User: A proline, the first of three in a row, sits in a loop between helices of a bacterial DUF4351 domain-containing protein. That protein is the target, and the binder is an antibody Fv.

Target sequence: MGEARGEARGRLTEARATLLRLGGKRFGPPPASVVATLEGIADLVRLEELTDRVLDAHSWGELVPDAAQPG

Starting binder: VH: QVQLVQSGAEVKKPGASVKVSCRASGYNADRSTFSWVRQAPGQGLEWMGWILLFPGLTDYSQKLQGRVTMTTDTSTNTVYMELRTLQSDDTAVYYCARHVWNPSKEKREREDIVWGQGTTVTVSS VL: DVVMTQSPLSLPVTLGQPASISCRSSQSLDEGNDNSNLNWFQQGPGQSPRRLIYKQSYRDSGVPDRFSGSGSGTDFTLKISRVEAEDVGVYYCMQSYQRPPTFGGGTKVEIK

Modelled complex:
């Protein structure tokens, strides 16, 4: 149980880091809201879909819209 | 409430290195993006790079790639910028800036950017 | 890199009068949600920069309402409705749309 949970957290952390690195290379420093939004995504498939879209988006805001922010 | 305190002014000779510190007071910096920006005397502002404290991602301006290293010390909430092989045109005030996100505030006030006081680095022969 | 061009370079103003600063980018800064990633900073004499406006028109916390931002695409304006003595300094626009973030050359506001 602990090992499987640790592996899942590890994959999410790596997926967020990859997305942030690639997005950063295109769009510059991620806004704090983007970092917070990505930390709230616990779905690996969703993070991978966002990463796939880095080359198609034109900004952090287009890639990670504010509409999903917690209120 | 969030403040950034930078290390003091430095005088260096060409070819030396400088390492400027930037300490974030009263907050855990693990979710923050820090940028370094410099301003040569009488000139505008120039972005140098950014560092995300966790998971330790960095990115540097193309101009400074190979001469600059940004690091962190999470135990002291401090980020560092080291610039190597200094030249006279590296004389500038060096600023750190922190992107802040506070979800407990109104939507328009949730994002902020906090600047350190600046560190004057003078490179002279 | 996105080039940011400010005008005027120097803006002498009379206290209590309006002031207007222009910023033009070499490419559109518009996002798909009607926001532009254009920021305005103020730097008083001997001071660190302070952000006034972000996403083209949103005032930062604590910024007086005499400051307003407008524009879209490649053309942006910062207005000060009534200039006060504390408003002297250099104003910079900055785009955060594309790497690297870039600043305009600055507009020096001074009391004449």

How are substitutions judged?

Reply: Each step is compared with the reference, the best design so far. All structures and binding outcomes here are computed, not measured. Numbering runs sequentially along each chain, without an antibody scheme.

User: Tell me what heavy-chain D59->N does to affinity.

Reply: It lowers predicted affinity sharply. This CDR-H2 aspartate forms a salt bridge with target K25, and the asparagine variant has no reliable pose. The side chains are similar in size, which points to the charge as what matters.

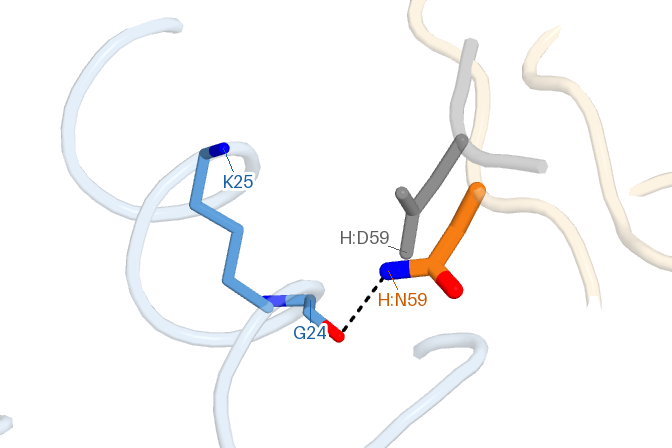
Heavy-chain D59->N near target G24 and K25, with the old side chain gray, the new one orange and target residues blue. Each close-up shows one of several predicted models, with close polar atoms joined by dashes; the text follows the consensus of the predictions, so the two can differ.

User: True or false: light-chain E31->N would favor binding.

Reply: False; it is predicted to disfavor binding. The CDR-L1 glutamate lies against target S59 and G61, hydrogen-bonding to the serine and the glycine's backbone. With neutral asparagine the placement is uncertain, so losing those bonds is only a possible cause.

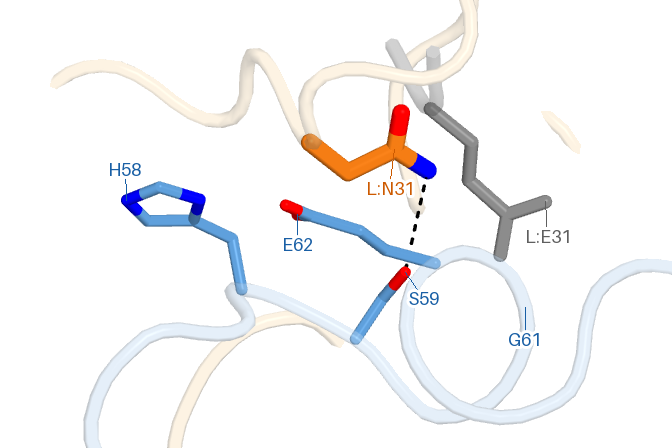
Light-chain E31->N beside target H58, S59, G61 and E62.

User: Would light-chain Q98->D compromise the binder's hold?

Reply: Yes, the predicted hold weakens. The CDR-L3 glutamine only grazes target R26 and F27, and the variant cannot be placed confidently, so contacts do not explain the loss.

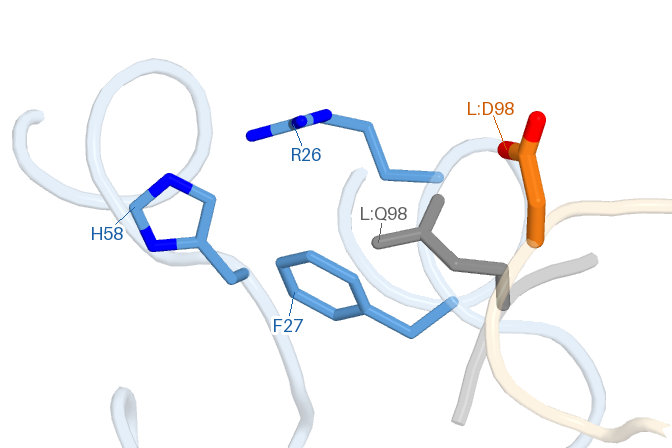
Light-chain Q98->D with target R26, F27 and H58.

User: If the heavy-chain R31->H variant were made, would it lose grip?

Reply: No, its modelled grip stays about the same, and arginine is kept. In CDR-H1, histidine trades a salt bridge with target E39 for packing against V35 and E39, which may compensate. Light-chain K55 also loses its salt bridge to target D66.

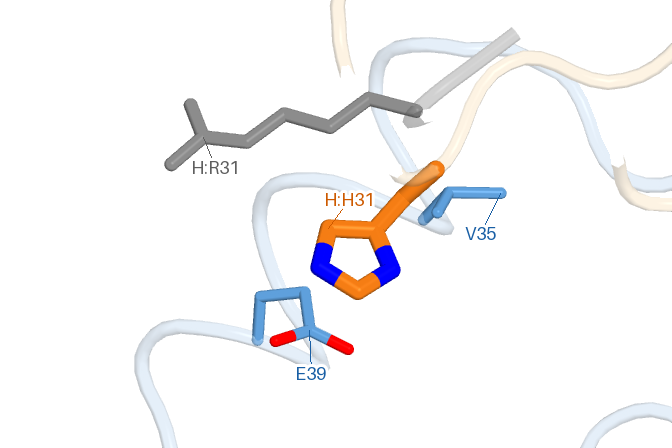
Heavy-chain R31->H beside target V35 and E39.

User: Identify the impact of heavy-chain W101->S on binding strength.

Reply: Predicted strength decreases. The CDR-H3 tryptophan covers A32, S33 and A36 on a target helix. Serine gives no dependable pose and is probably too small and polar to replace it.

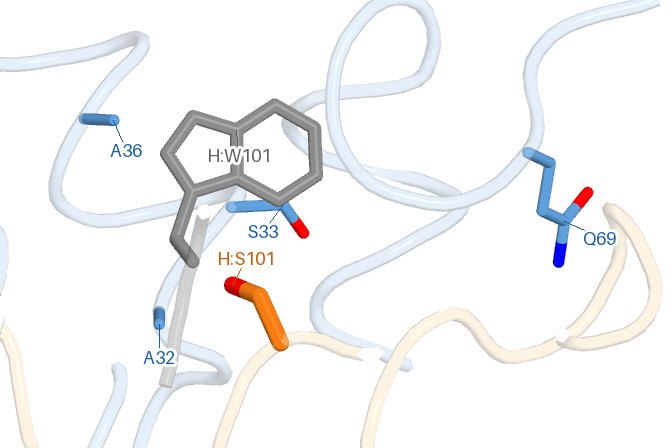
Heavy-chain W101->S with target A32, S33 and A36.

User: What does light-chain Y97->I do to affinity?

Reply: It raises predicted affinity and joins the reference. In CDR-L3, tyrosine rests against target H58 and S59, isoleucine against S59 alone. Heavy-chain T33 gains packing with target P29, while light-chain R99 leaves target F27 and G28, and light-chain K55 loses target D66. The smaller side chain may seat better, though contacts alone do not explain the gain.

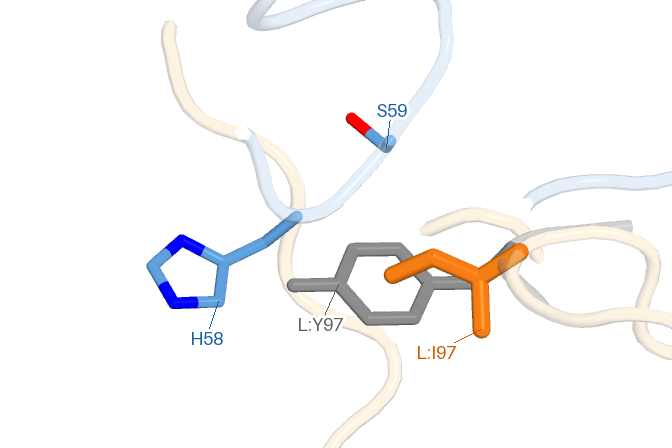
Light-chain Y97->I beside target H58 and S59.

User: True or false: light-chain R99->W would favor binding.

Reply: False; computed binding weakens. The CDR-L3 arginine leans on target K25 and makes a backbone-to-backbone hydrogen bond with R26. Tryptophan meets target G28 and P29 instead, and its bulk may be why the pose shifts. Heavy-chain W50 gains target G24, but light-chain I97 and P101 lose their packing.

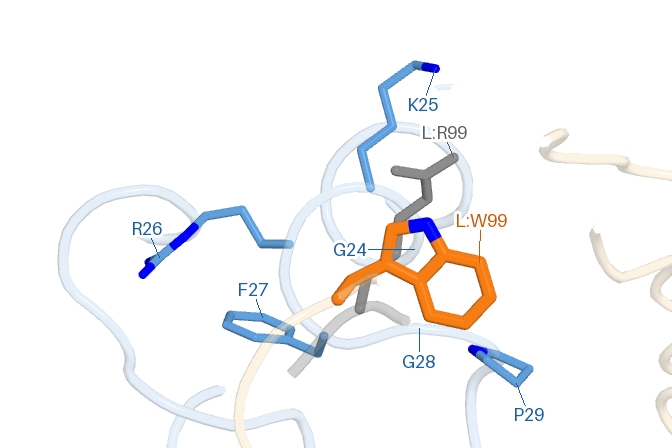
Light-chain R99->W along target G24 through P29.

User: Would light-chain E31->D compromise the hold?

Reply: Unlikely; the predicted hold tightens, and this substitution is carried forward. Glutamate's packing and hydrogen bond with target S59 give way to a backbone hydrogen bond with that residue. Light-chain N33 now bonds to the backbone of target G61, and heavy-chain W47 meets target P29. Given the asparagine result, shortening seems to help when the charge stays.

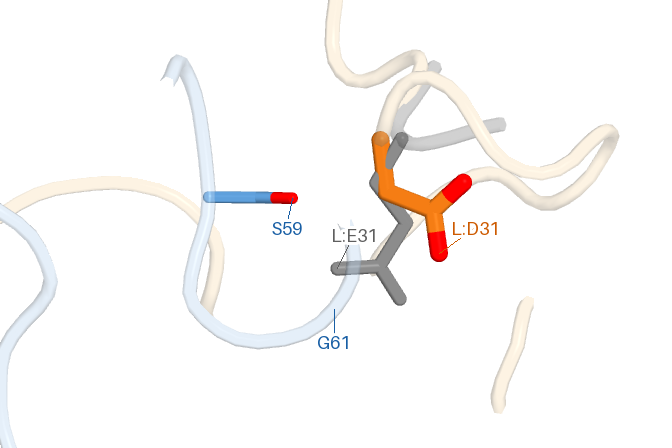
Light-chain E31->D near target S59 and G61.

User: Would a heavy-chain T33->Y variant lose grip?

Reply: Yes, its modelled grip loosens. The CDR-H1 threonine hydrogen-bonds to the backbone of target P30, whereas tyrosine lies across P29, P30 and P31. Heavy-chain E111 also loses its bond to target S33. Ring packing apparently cannot repay the lost hydrogen bonds.

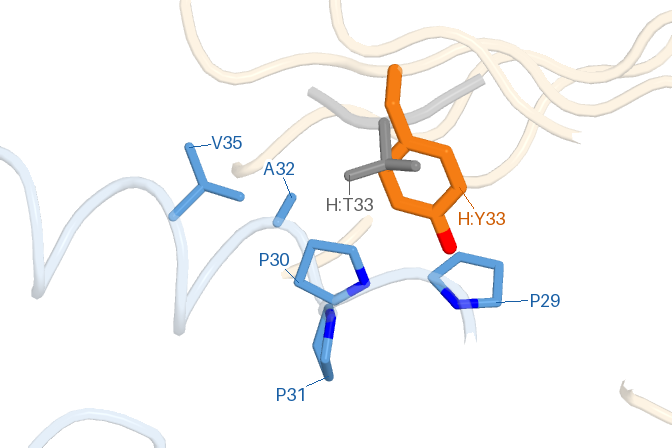
Heavy-chain T33->Y with target P29, P30 and P31.

User: Identify the impact of heavy-chain W101->G.

Reply: Computed binding strength decreases. Where tryptophan covers target A32, S33 and A36, glycine hardly reaches A32. As with serine, this suggests the patch needs a substantial side chain.

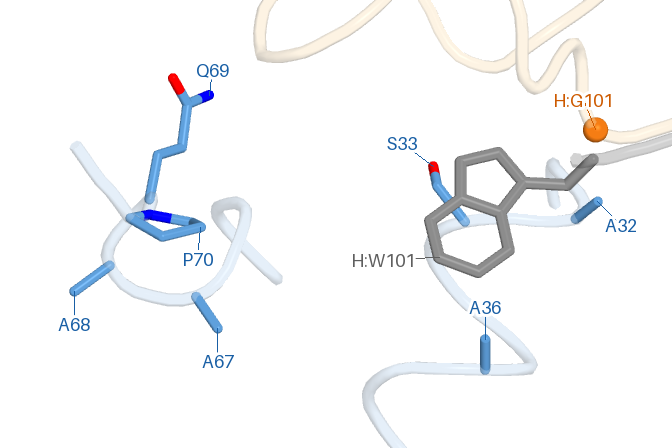
Heavy-chain W101->G near target A32, S33 and A36.

User: Tell me what heavy-chain L52->A does to affinity.

Reply: It lowers predicted affinity greatly. The CDR-H2 leucine sits against target V35, while alanine keeps no stable contact. Heavy-chain F54 picks up target E39, but that seems a poor exchange for nonpolar packing.

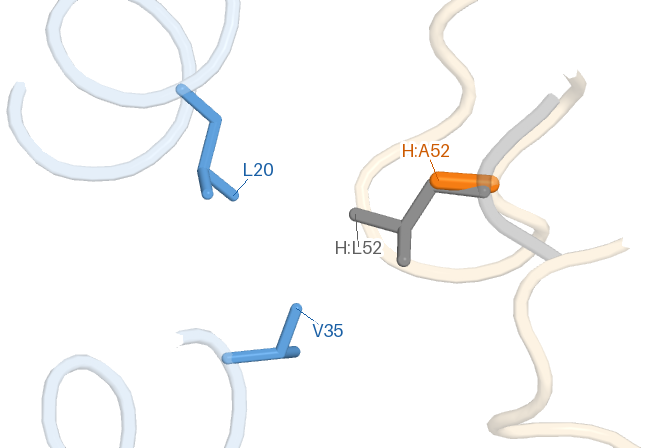
Heavy-chain L52->A with target L20 and V35.

User: True or false: light-chain I97->P would favor binding.

Reply: False; it is expected to disfavor binding strongly. Isoleucine contacts target S59, and proline leaves no trustworthy pose. Proline restricts the backbone and lacks an amide hydrogen, so it may distort CDR-L3.

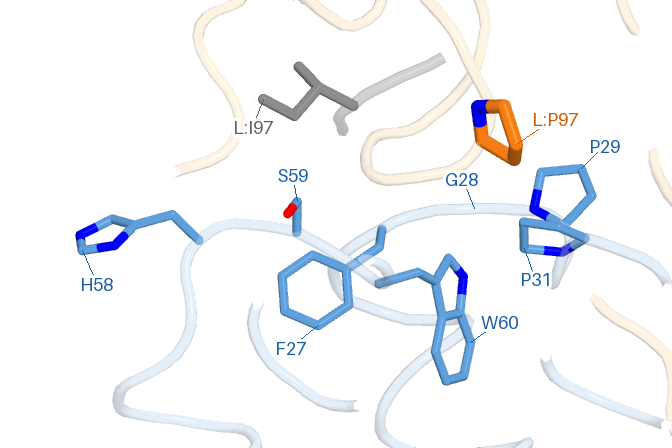
Light-chain I97->P, overlaid on the reference pose, near target H58, S59 and W60.

User: Would heavy-chain R110->I compromise the hold?

Reply: Yes, the predictions say so. The CDR-H3 arginine merely brushes target Q69, while isoleucine packs against S33. Neighboring heavy-chain E111 swaps its hydrogen bond with target S33 for one to the A32 backbone, so the new contact may displace a better one.

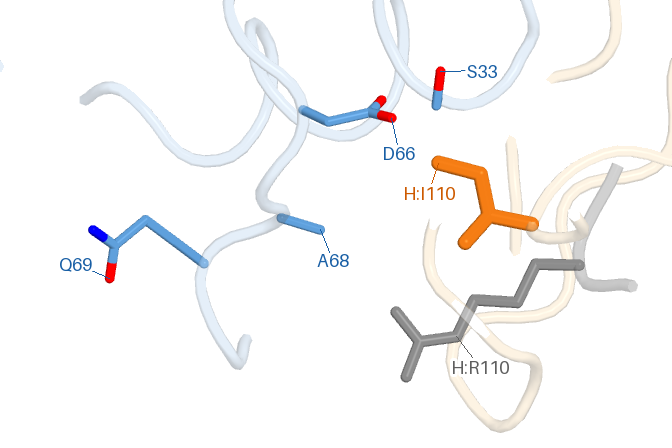
Heavy-chain R110->I with target S33 and Q69.

User: With heavy-chain R31->M, would the binder lose grip?

Reply: No, its predicted grip is about the same, and the reference stands. The salt bridge to target E39 disappears, and methionine only skims V35 and A36. Together with the histidine step, this suggests the bridge is dispensable.

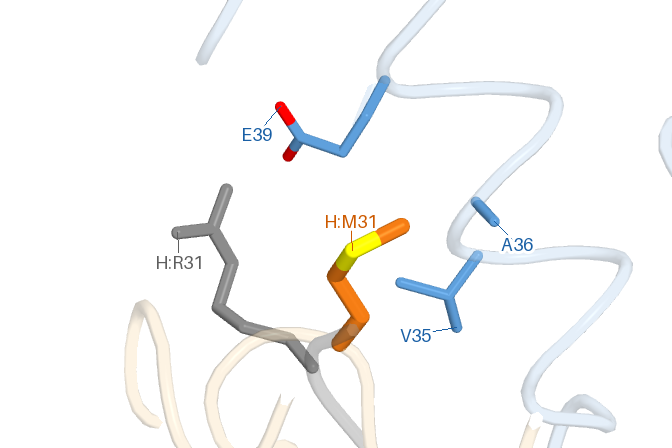
Heavy-chain R31->M beside target V35, A36 and E39.

User: Identify the impact of heavy-chain D59->G.

Reply: Predicted binding strength falls steeply. Glycine removes the acid that pairs with target K25, and no convincing pose emerges. Asparagine fares similarly, which strengthens the case for this salt bridge.

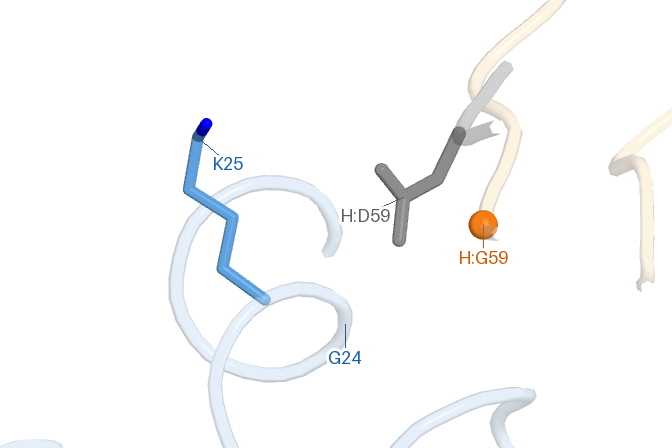
Heavy-chain D59->G near target G24 and K25.

User: What does light-chain I97->Q do to affinity?

Reply: It leaves computed affinity roughly unchanged, so isoleucine stays. Packing against target S59 is replaced by a hydrogen bond to the H58 backbone, apparently an even trade.

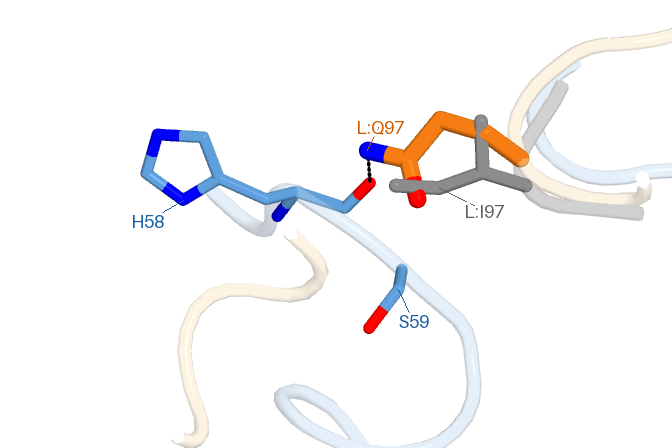
Light-chain I97->Q with target H58 and S59.

User: True or false: light-chain Q98->V would favor binding.

Reply: False; predicted binding is essentially unaffected, and glutamine remains. Both residues lightly touch target R26 and F27, though heavy-chain L52 slips off target V35. The aspartate penalty may therefore reflect its charge more than the loss of glutamine.

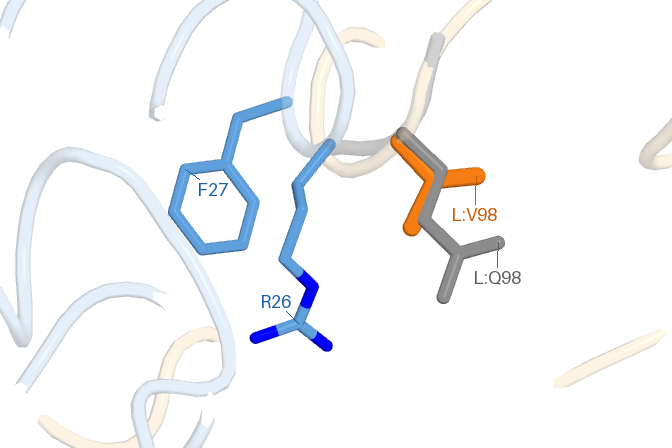
Light-chain Q98->V beside target R26 and F27.

User: If the heavy-chain W101->L variant were made, would it lose grip?

Reply: No, its modelled grip tightens, and it becomes the reference. Leucine keeps target A32 and S33 but gives up A36. Heavy-chain T33 gains packing with target P30, light-chain R99 with target G28, and light-chain N33 with target E62. That asparagine loses its bond to target G61, and heavy-chain W47 leaves target P29. Leucine plausibly supplies nonpolar cover that serine and glycine lack, while fitting more easily than tryptophan.

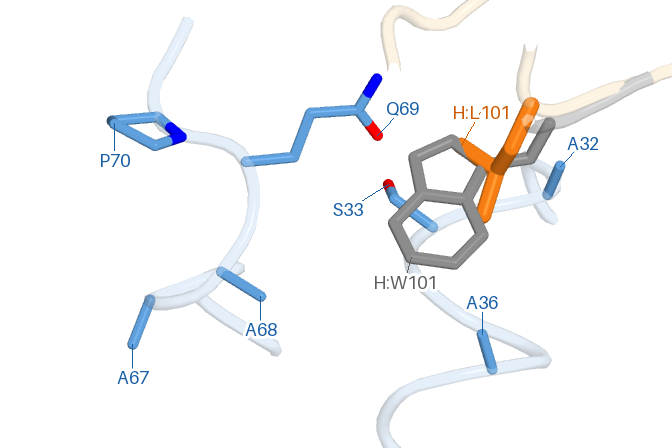
Heavy-chain W101->L with target A32, S33 and A36.

User: Which design is best overall?

Reply: The one carrying light-chain Y97->I, light-chain E31->D and heavy-chain W101->L. It is predicted to bind far better than the start, with moderate confidence in its interface.

Its sequence: VH: QVQLVQSGAEVKKPGASVKVSCRASGYNADRSTFSWVRQAPGQGLEWMGWILLFPGLTDYSQKLQGRVTMTTDTSTNTVYMELRTLQSDDTAVYYCARHVLNPSKEKREREDIVWGQGTTVTVSS VL: DVVMTQSPLSLPVTLGQPASISCRSSQSLDDGNDNSNLNWFQQGPGQSPRRLIYKQSYRDSGVPDRFSGSGSGTDFTLKISRVEAEDVGVYYCMQSIQRPPTFGGGTKVEIK

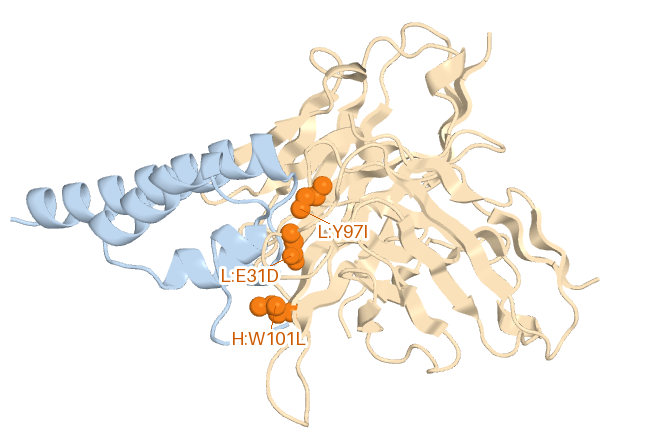
The whole final complex, with the target pale blue, the binder pale orange and side chains that differ from the start as orange spheres.

User: What does this target want from a binder?

Reply: The predictions most strongly favor an acid at heavy-chain 59, facing target K25, and a leucine-sized nonpolar side chain at heavy-chain 52, near target V35. Along the target's proline loop, where heavy-chain W50 and light-chain P101 also rest, they favor keeping heavy-chain T33 and light-chain R99 with their hydrogen bonds to the target backbone. They prefer a medium nonpolar residue at heavy-chain 101 over target A32 and S33. Near target S59, they prefer a short acid at light-chain 31 and isoleucine or glutamine at light-chain 97. Heavy-chain 31 appears tolerant.

They disfavor neutralizing either acid, very small residues at heavy-chain 52 or 101, large rings at heavy-chain 33 or light-chain 99, proline at light-chain 97, aspartate at light-chain 98 and isoleucine at heavy-chain 110.